The target is a polymerase beta nucleotidyltransferase domain-containing protein from uncultured Candidatus Thioglobus sp.

Target sequence, possibly one domain of the full protein: MRISPEMRQYFKSACQNVEDKAFLFGSRANDSKRGGDIDVFILSNKHYDSDTVRTIRAKFMQKFGWQKLDLINWTFDEKNTFKDLVMDEAIEL

Starting minibinder: NFLDRYRDLLEDPDADDGEIRRLVREEMRRRPAVRRDPLNPVFQNYFRQYIRLRARARREGRPPDPQMATELELALRYIMRLRARRARAAAQ

In silico complex, binder last:
């Protein structure tokens, strides 16, 4: 299962800086069964504040209706075991 | 509905750390396959970091970072998804 071109463009435009990158992971990246949560992370040079992340989630729901979005922001250089684990399967948007 | 209640507690700045620990411990007791999964130590490491960061935020008069709660939920859900895939592959 994949995401629509419109959702892909949404996450690319949600990046706050030109160098930021958005990735899809989880069930939607694995082409698993239809549905399931949309799991996205954005890499940036500095962490976004919580209000920025909350706004991205809220506008996603307004635009795409009822779908559960799990959105994480990490920095490019951050050491994070979960980040390392999901990077092997992540797909850049 | 554990993941929904779990997320609510992790994002609540007033939630009791002891209650959060009890819920995680209880859920691991109910799900021995998750507890024994090779990726459970990854989840346990995130959980320890979350508790430390939550305590630090409290000492500094700041609300806890809601993204850390999201990361913990996703790590647990990811372990459960990988486990289901391995079980399906082994049955073939």
């Amino acid at each position: 299962m994949r995401i629509s071109p419109e959702m892909r463009q949404y996450f690319k435009s949600a990046c706050q800086n030109v160098e930021d990158k958005a990735f899809l992971f989880g069930s939607r990246a694995n082409d698993s069964k239809r549905g399931g949560d949309i799991d996205v992370f954005i890499l940036s040079n500095k962490h976004y504040d919580s209000d920025t992340v909350r706004t991205i989630r809220a506008k996603f729901m307004q635009k795409f209706g009822w779908q559960k979005l799990d959105l994480i922001n990490w920095t490019f250089d951050e050491k994070n075991t979960f980040k390392d684990l999901v990077m092997d399967e992540a797909i850049e948007l | 509905n554990f993941l929904d209640r779990y997320r609510d507690l992790l994002e609540d700045p007033d939630a009791d750390d002891g209650e959060i620990r009890r819920l995680v411990r209880e859920e691991m007791r109910r799900r021995p396959a998750v507890r024994r999964d090779p990726l459970n130590p990854v989840f346990q490491n995130y959980f320890r970091q979350y508790i430390r960061l939550r305590a630090r935020a409290r000492r500094e008069g700041r609300p806890p970072d809601p993204q850390m709660a999201t990361e913990l939920e996703l790590a647990l859900r990811y372990i459960m998804r990988l486990r289901a895939r391995r079980a399906r592959a082994a049955a073939q």

Every structure and outcome here is computed, and none comes from a binding measurement.

The first variant makes the substitution E71->Q in the parent sequence, meaning the best design so far, which for now is the starting binder. E71 sits in the binder's fifth helix, where it rests against the target's I72 and W74 and hydrogen bonds to W74 and N80. The change is expected to reduce affinity, and the variant cannot be placed reliably on the target. Glutamine keeps glutamate's shape but trades a charged oxygen for an amide donor, which may suit those partners less well.

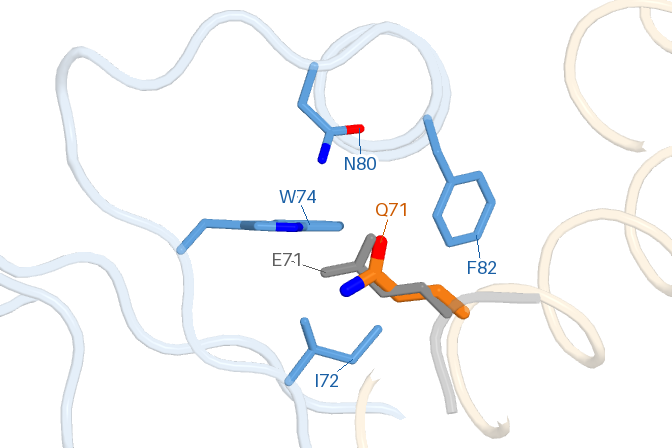
E71->Q beside the target's I72, W74, N80 and F82, with the old side chain gray, the new one orange and target residues blue. In every panel, a dashed line is a polar contact in that particular model; the description keeps to bonds found in a majority of the models.

Next comes Y46->F/L74->F. The binder's Y46, in helix 4, hydrogen bonds to the target's N80, while its L74, in helix 5, lies against the target's D70, I72 and F82. The modelled interaction gets weaker, with no dependable binding geometry. Losing the tyrosine hydroxyl could be responsible, as could crowding by a ring at position 74, but the pair cannot be separated.

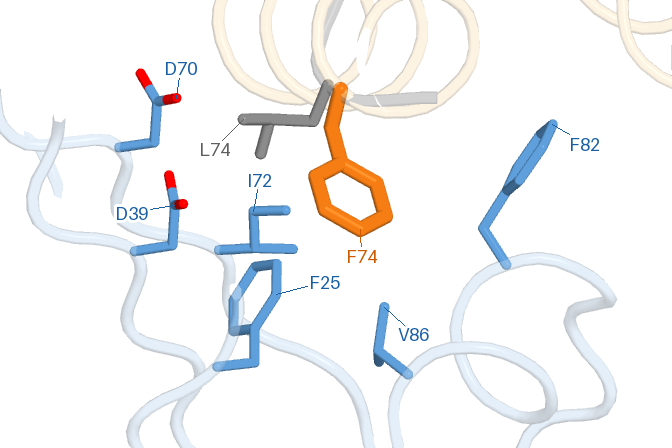
L74->F among the target's F25, D39, D70, I72, F82 and V86.

E71->I/A75->L replaces the glutamate that touches the target's I72, W74 and N80, along with an alanine one turn further on that sits against the target's F82. This variant is a poorer predicted binder, and its position on the target is uncertain. Isoleucine cannot make the glutamate's hydrogen bonds, and leucine may be too large for the space beside F82. Either could account for the loss.

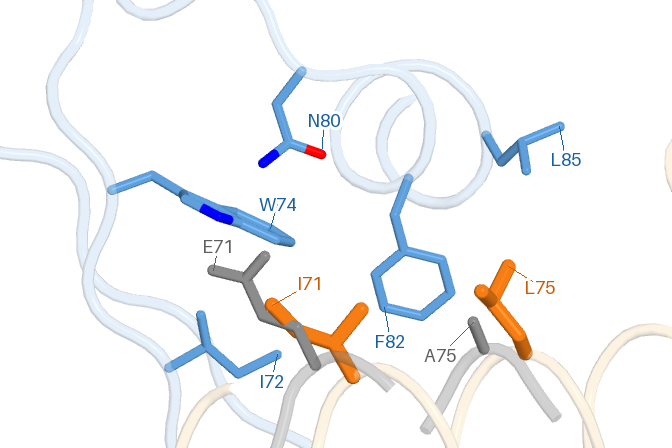
E71->I/A75->L near the target's I72, W74, N80, F82 and L85.

E71->V puts a short, branched hydrocarbon in place of that same glutamate, with its hydrogen bonds to the target's W74 and N80. Predicted binding is about unchanged, and the parent sequence stays. Valine still touches the target's I72 but loses W74 and N80, and the binder's E73 now lies near the like-charged D37 of the target. The hydrogen bonds thus appear dispensable, perhaps when a compact nonpolar group covers I72 instead.

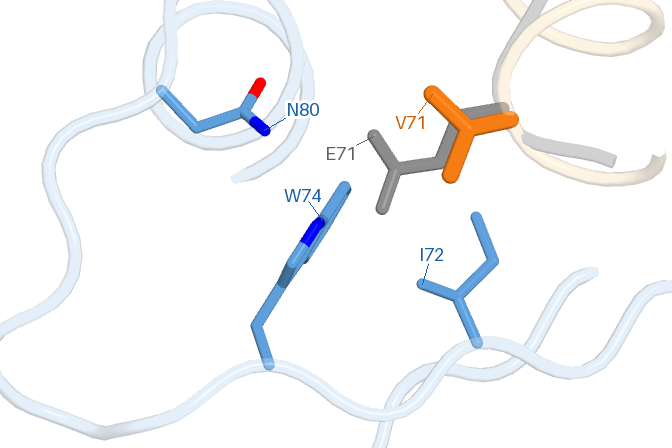
E71->V with the target's I72, W74 and N80.

E71->S tries a small polar residue where the glutamate meets the target's I72, W74 and N80. It scores below the parent sequence and yields no trustworthy placement. Serine is probably too short to reach the glutamate's hydrogen bond partners, and it offers less nonpolar surface to I72 than valine does.

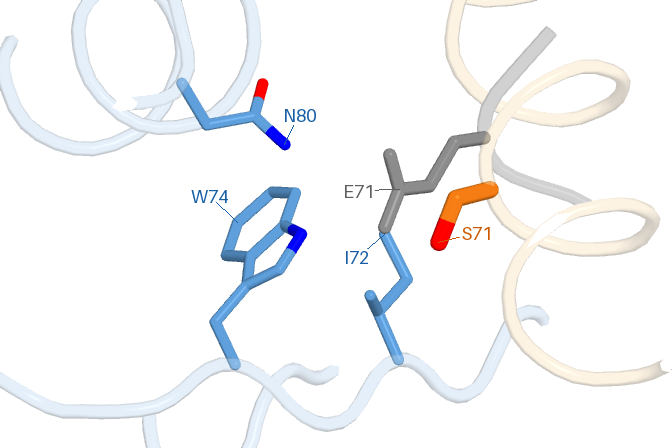
E71->S next to the target's I72, W74 and N80.

One turn earlier in helix 5, Q67->E alters a binder glutamine that leans on the target's I72 and hydrogen bonds to the backbone of N73. The substitution is predicted to diminish binding, and the arrangement of the complex becomes unclear. If the glutamine donates its hydrogen bond to a backbone carbonyl, glutamate could not take over, since it normally only accepts.

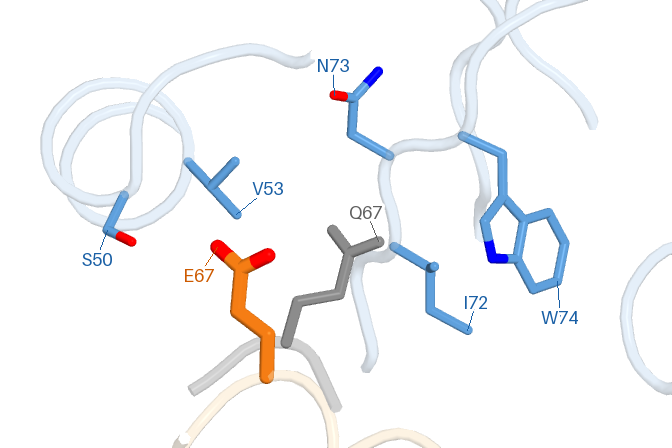
Q67->E near the target's S50, V53, I72, N73 and W74.

R7->Q/E71->A removes a charge from each of two helices. The binder's R7, in helix 1, forms a salt bridge with the target's D70 while sitting close to the positive K68, and E71 has its contacts with I72, W74 and N80. Affinity is expected to fall, and no reliable complex emerges. Glutamine would relieve any repulsion from K68 but give up the salt bridge, while alanine leaves little to touch I72. Their separate costs are unknown.

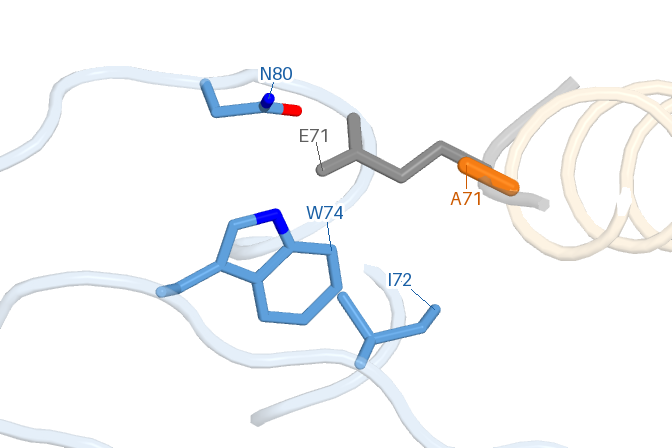
E71->A facing the target's I72, W74 and N80.

Y78->N changes a helix 5 tyrosine that spreads over the target's F82, L85 and V86 and also touches and hydrogen bonds to E89. The modelled interaction weakens, leaving the binder without a well-defined position. Tyrosine seems well matched to this spot, with a ring for the hydrophobic patch and a hydroxyl for the acid at its edge. Asparagine is likely too short and polar to do both jobs.

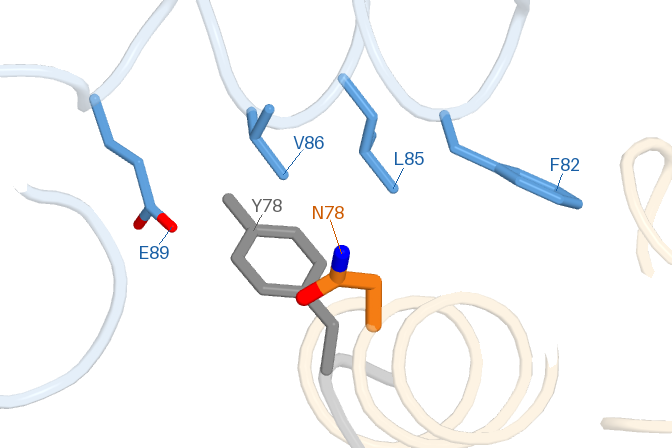
Y78->N against the target's F82, L85, V86 and E89.

L74->K introduces a positive charge where the binder's leucine touches the target's D70, I72 and F82. The result is a poorer predicted binder whose docking is uncertain. Lysine might in principle pair with D70, but the cost of burying its charge beside I72 and F82 plausibly outweighs that attraction.

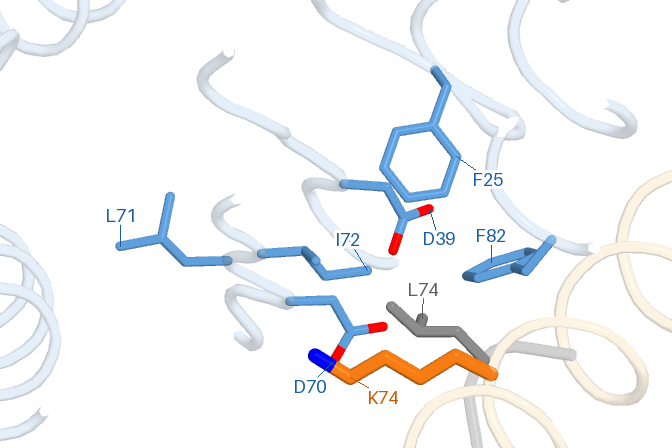
L74->K surrounded by the target's F25, D39, D70, L71, I72 and F82.

In helix 4 of the binder, L39->Y swaps an aromatic residue for a leucine that rests on the target's L85. The variant scores about level with the parent sequence, which is retained. The position may tolerate a larger side chain, but the modelled placement is too uncertain to say what the tyrosine touches.

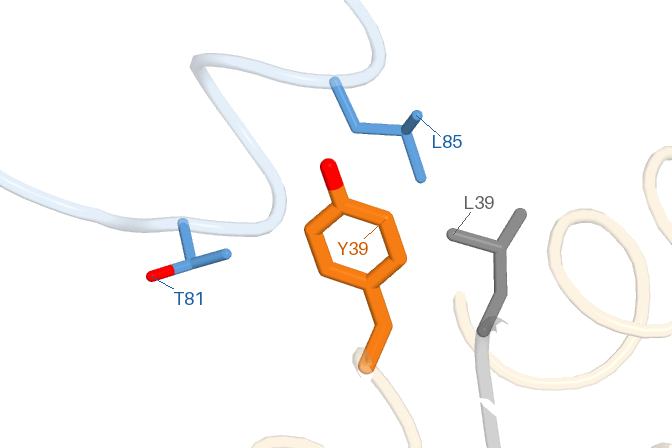
L39->Y beside the target's T81 and L85.

Y46->E/E71->P replaces two binder residues that both hydrogen bond to the target's N80, with E71 also contacting I72 and W74. The pair is expected to reduce affinity, and it gives no convincing bound structure. Proline tends to disrupt a helix, and glutamate lacks the tyrosine's ring and reach, so either substitution may be at fault.

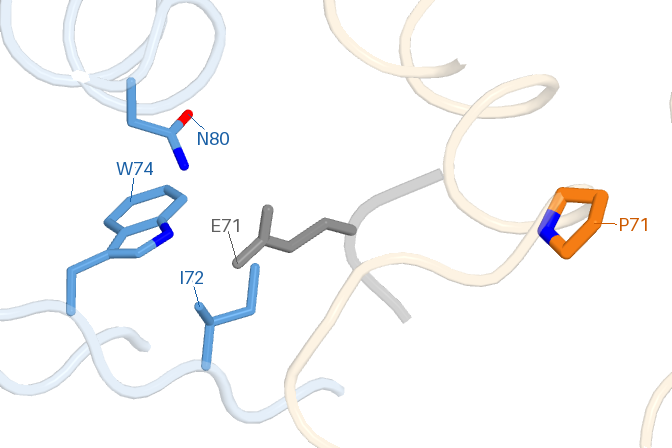
E71->P near the target's I72, W74 and N80, with the variant laid onto the earlier design's pose.

L82->R changes a leucine in the binder's helix 5 that has no consistent contact with the target. It is predicted to boost binding greatly, and this variant becomes the parent sequence. The arginine makes no consistent contact in this model either, but the interface changes elsewhere. The binder's P64 forms a backbone hydrogen bond to the target's R54, its P66 rests against R54, and its T70 touches the target's D70. Meanwhile the binder's L74 leaves the target's D70 and F82, and its R77 loses a salt bridge to D37. Added positive charge may suit this acidic target surface, though no direct contact explains the gain.

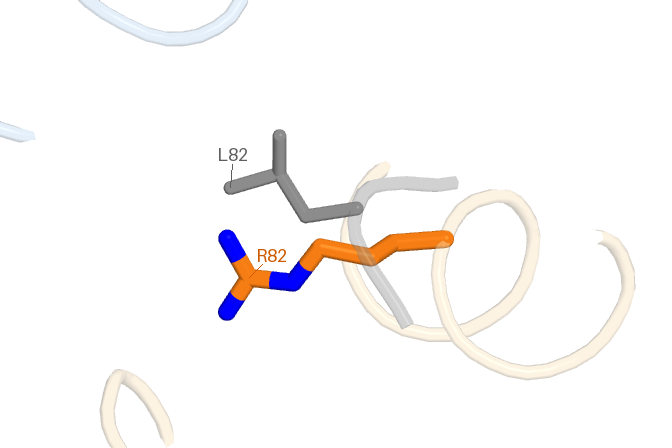
L82->R, with the earlier binder laid onto the variant's pose and no target residue close enough to draw.

L74->A/A84->L makes two changes in helix 5. In the current parent sequence, L74 touches the target's F25, W74 and V86, while A84 has no lasting contact. The modelled interaction gets stronger, and both substitutions are carried forward. The binder shifts on the target, with A74 settling against D70 and F82, while L84 still has no regular partner. The binder's Y46 gains contact with T81 and hydrogen bonds to N80 and the backbone of F82, whereas its R7 loses salt bridges to D37 and D70 and moves away from K68. A smaller residue at 74 may let the helix seat more comfortably, but the credit cannot be assigned to either substitution alone.

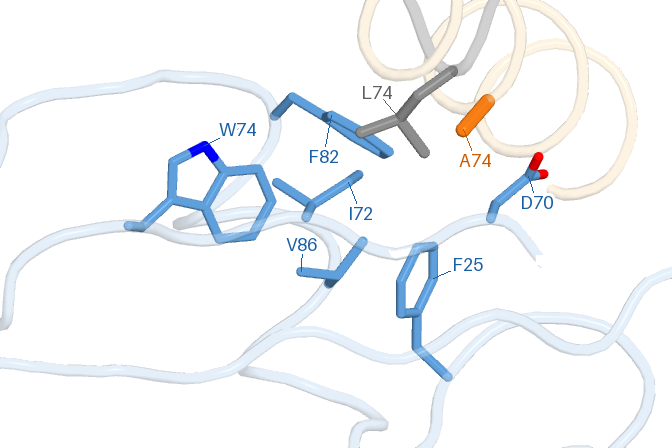
L74->A among the target's F25, D70, I72, W74, F82 and V86.

The next variant is Y46->F/R85->Y. The binder's Y46 now lies against the target's T81 and F82 and hydrogen bonds to N80 and the F82 backbone, while its R85, in helix 5, forms a salt bridge with the target's E89. This is a far poorer predicted binder, with no reliable placement. Phenylalanine lacks the hydroxyl for those hydrogen bonds, and tyrosine cannot supply the salt bridge. Both variants containing Y46->F have lost ground, which is suggestive, but each carries a second change.

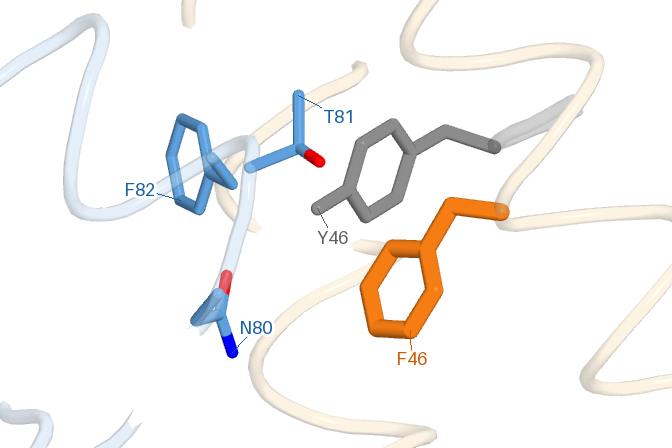
Y46->F next to the target's N80, T81 and F82.

Y6->F removes the hydroxyl from a tyrosine in the binder's first helix that makes no persistent contact with the target. The variant scores far below the parent sequence, and its bound position is unresolved. Interface contacts do not explain this, although the hydroxyl might help hold the binder's own fold together.

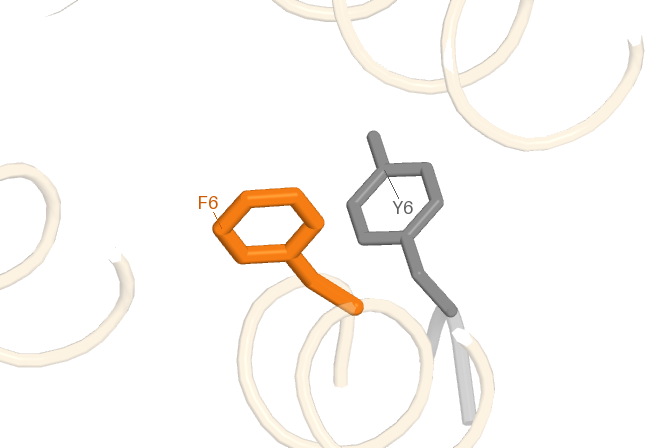
Y6->F, with the variant laid onto the earlier design's pose and no target residue within drawing range.

R82->P returns to the binder's position 82. In the present parent sequence, the arginine reaches the target, forming salt bridges with D88 and E89 and a hydrogen bond to the backbone of L85. Predicted affinity drops sharply, and the complex loses its defined geometry. Proline can make none of those interactions and may also kink the helix that carries much of the interface.

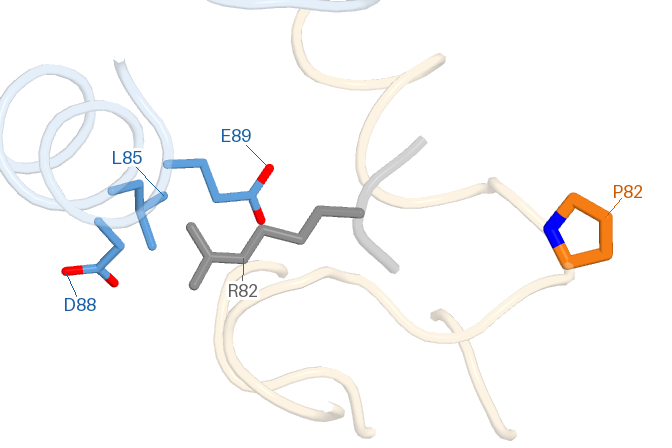
R82->P near the target's L85, D88 and E89, with the variant laid onto the earlier design's pose.

N1->D alters the binder's first residue, which lies in a loop and has no stable contact with the target. It is expected to enhance affinity, and the substitution is kept. The aspartate does not engage the target either. Nearby, the binder's R7 regains its salt bridge to the target's D37 and again approaches K68, while its E11 comes close to the like-charged D37. The binder's Y46 and Q67 lose hydrogen bonds to the target's N80 and S50, respectively. These mixed changes give no clear explanation, though an aspartate at the start of a helix can stabilize it and might help position helix 1.

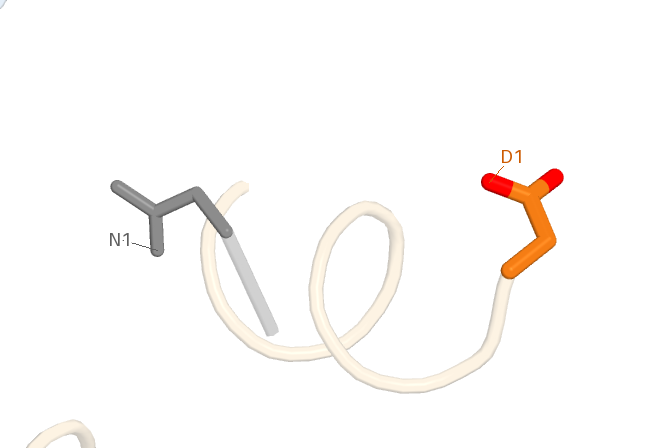
N1->D, with the earlier binder laid onto the variant's pose and no target residue near enough to show.

The best design overall carries N1->D/L74->A/L82->R/A84->L. It is a far better predicted binder than the starting sequence, and its interface is modelled with confidence.

Final sequence: DFLDRYRDLLEDPDADDGEIRRLVREEMRRRPAVRRDPLNPVFQNYFRQYIRLRARARREGRPPDPQMATELEAALRYIMRRRLRRARAAAQ

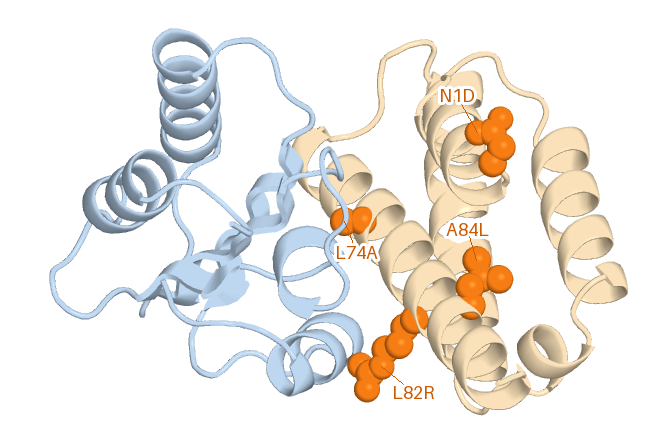
The whole final complex, with the target pale blue, the binder pale orange and the side chains that differ from the start as orange spheres.

Against this target, the predictions favor a helix that covers the hydrophobic patch around F82, L85 and V86 and offers positive charges to the surrounding acids. At the center, the binder's position 78 suits tyrosine, which covers that patch, extends to F25 and G26, and hydrogen bonds to E89. Small alanines at binder positions 74 and 75 fit against the target's F82, while the nonpolar L39 and I79 meet its L85. The binder's Y46 adds a ring against T81 and F82 and a hydrogen bond to the F82 backbone.

Around that center, the models favor binder arginines: R77 for the target's D37 and D70, R82 for D88 and E89, R85 for D31 and E89, and R7 for D37. Position 71 suits glutamate, which hydrogen bonds to the target's W74 and N80, although valine does about as well in the starting design. Position 67 prefers glutamine to glutamate. Away from the interface, Y6 and D1 are both worth keeping.

The predictions argue against lysine at binder position 74, asparagine at 78, glutamine or serine at 71, and proline within helix 5. Larger residues at 74 or 75 and loss of the Y46 hydroxyl also call for caution, though that evidence comes only from paired substitutions.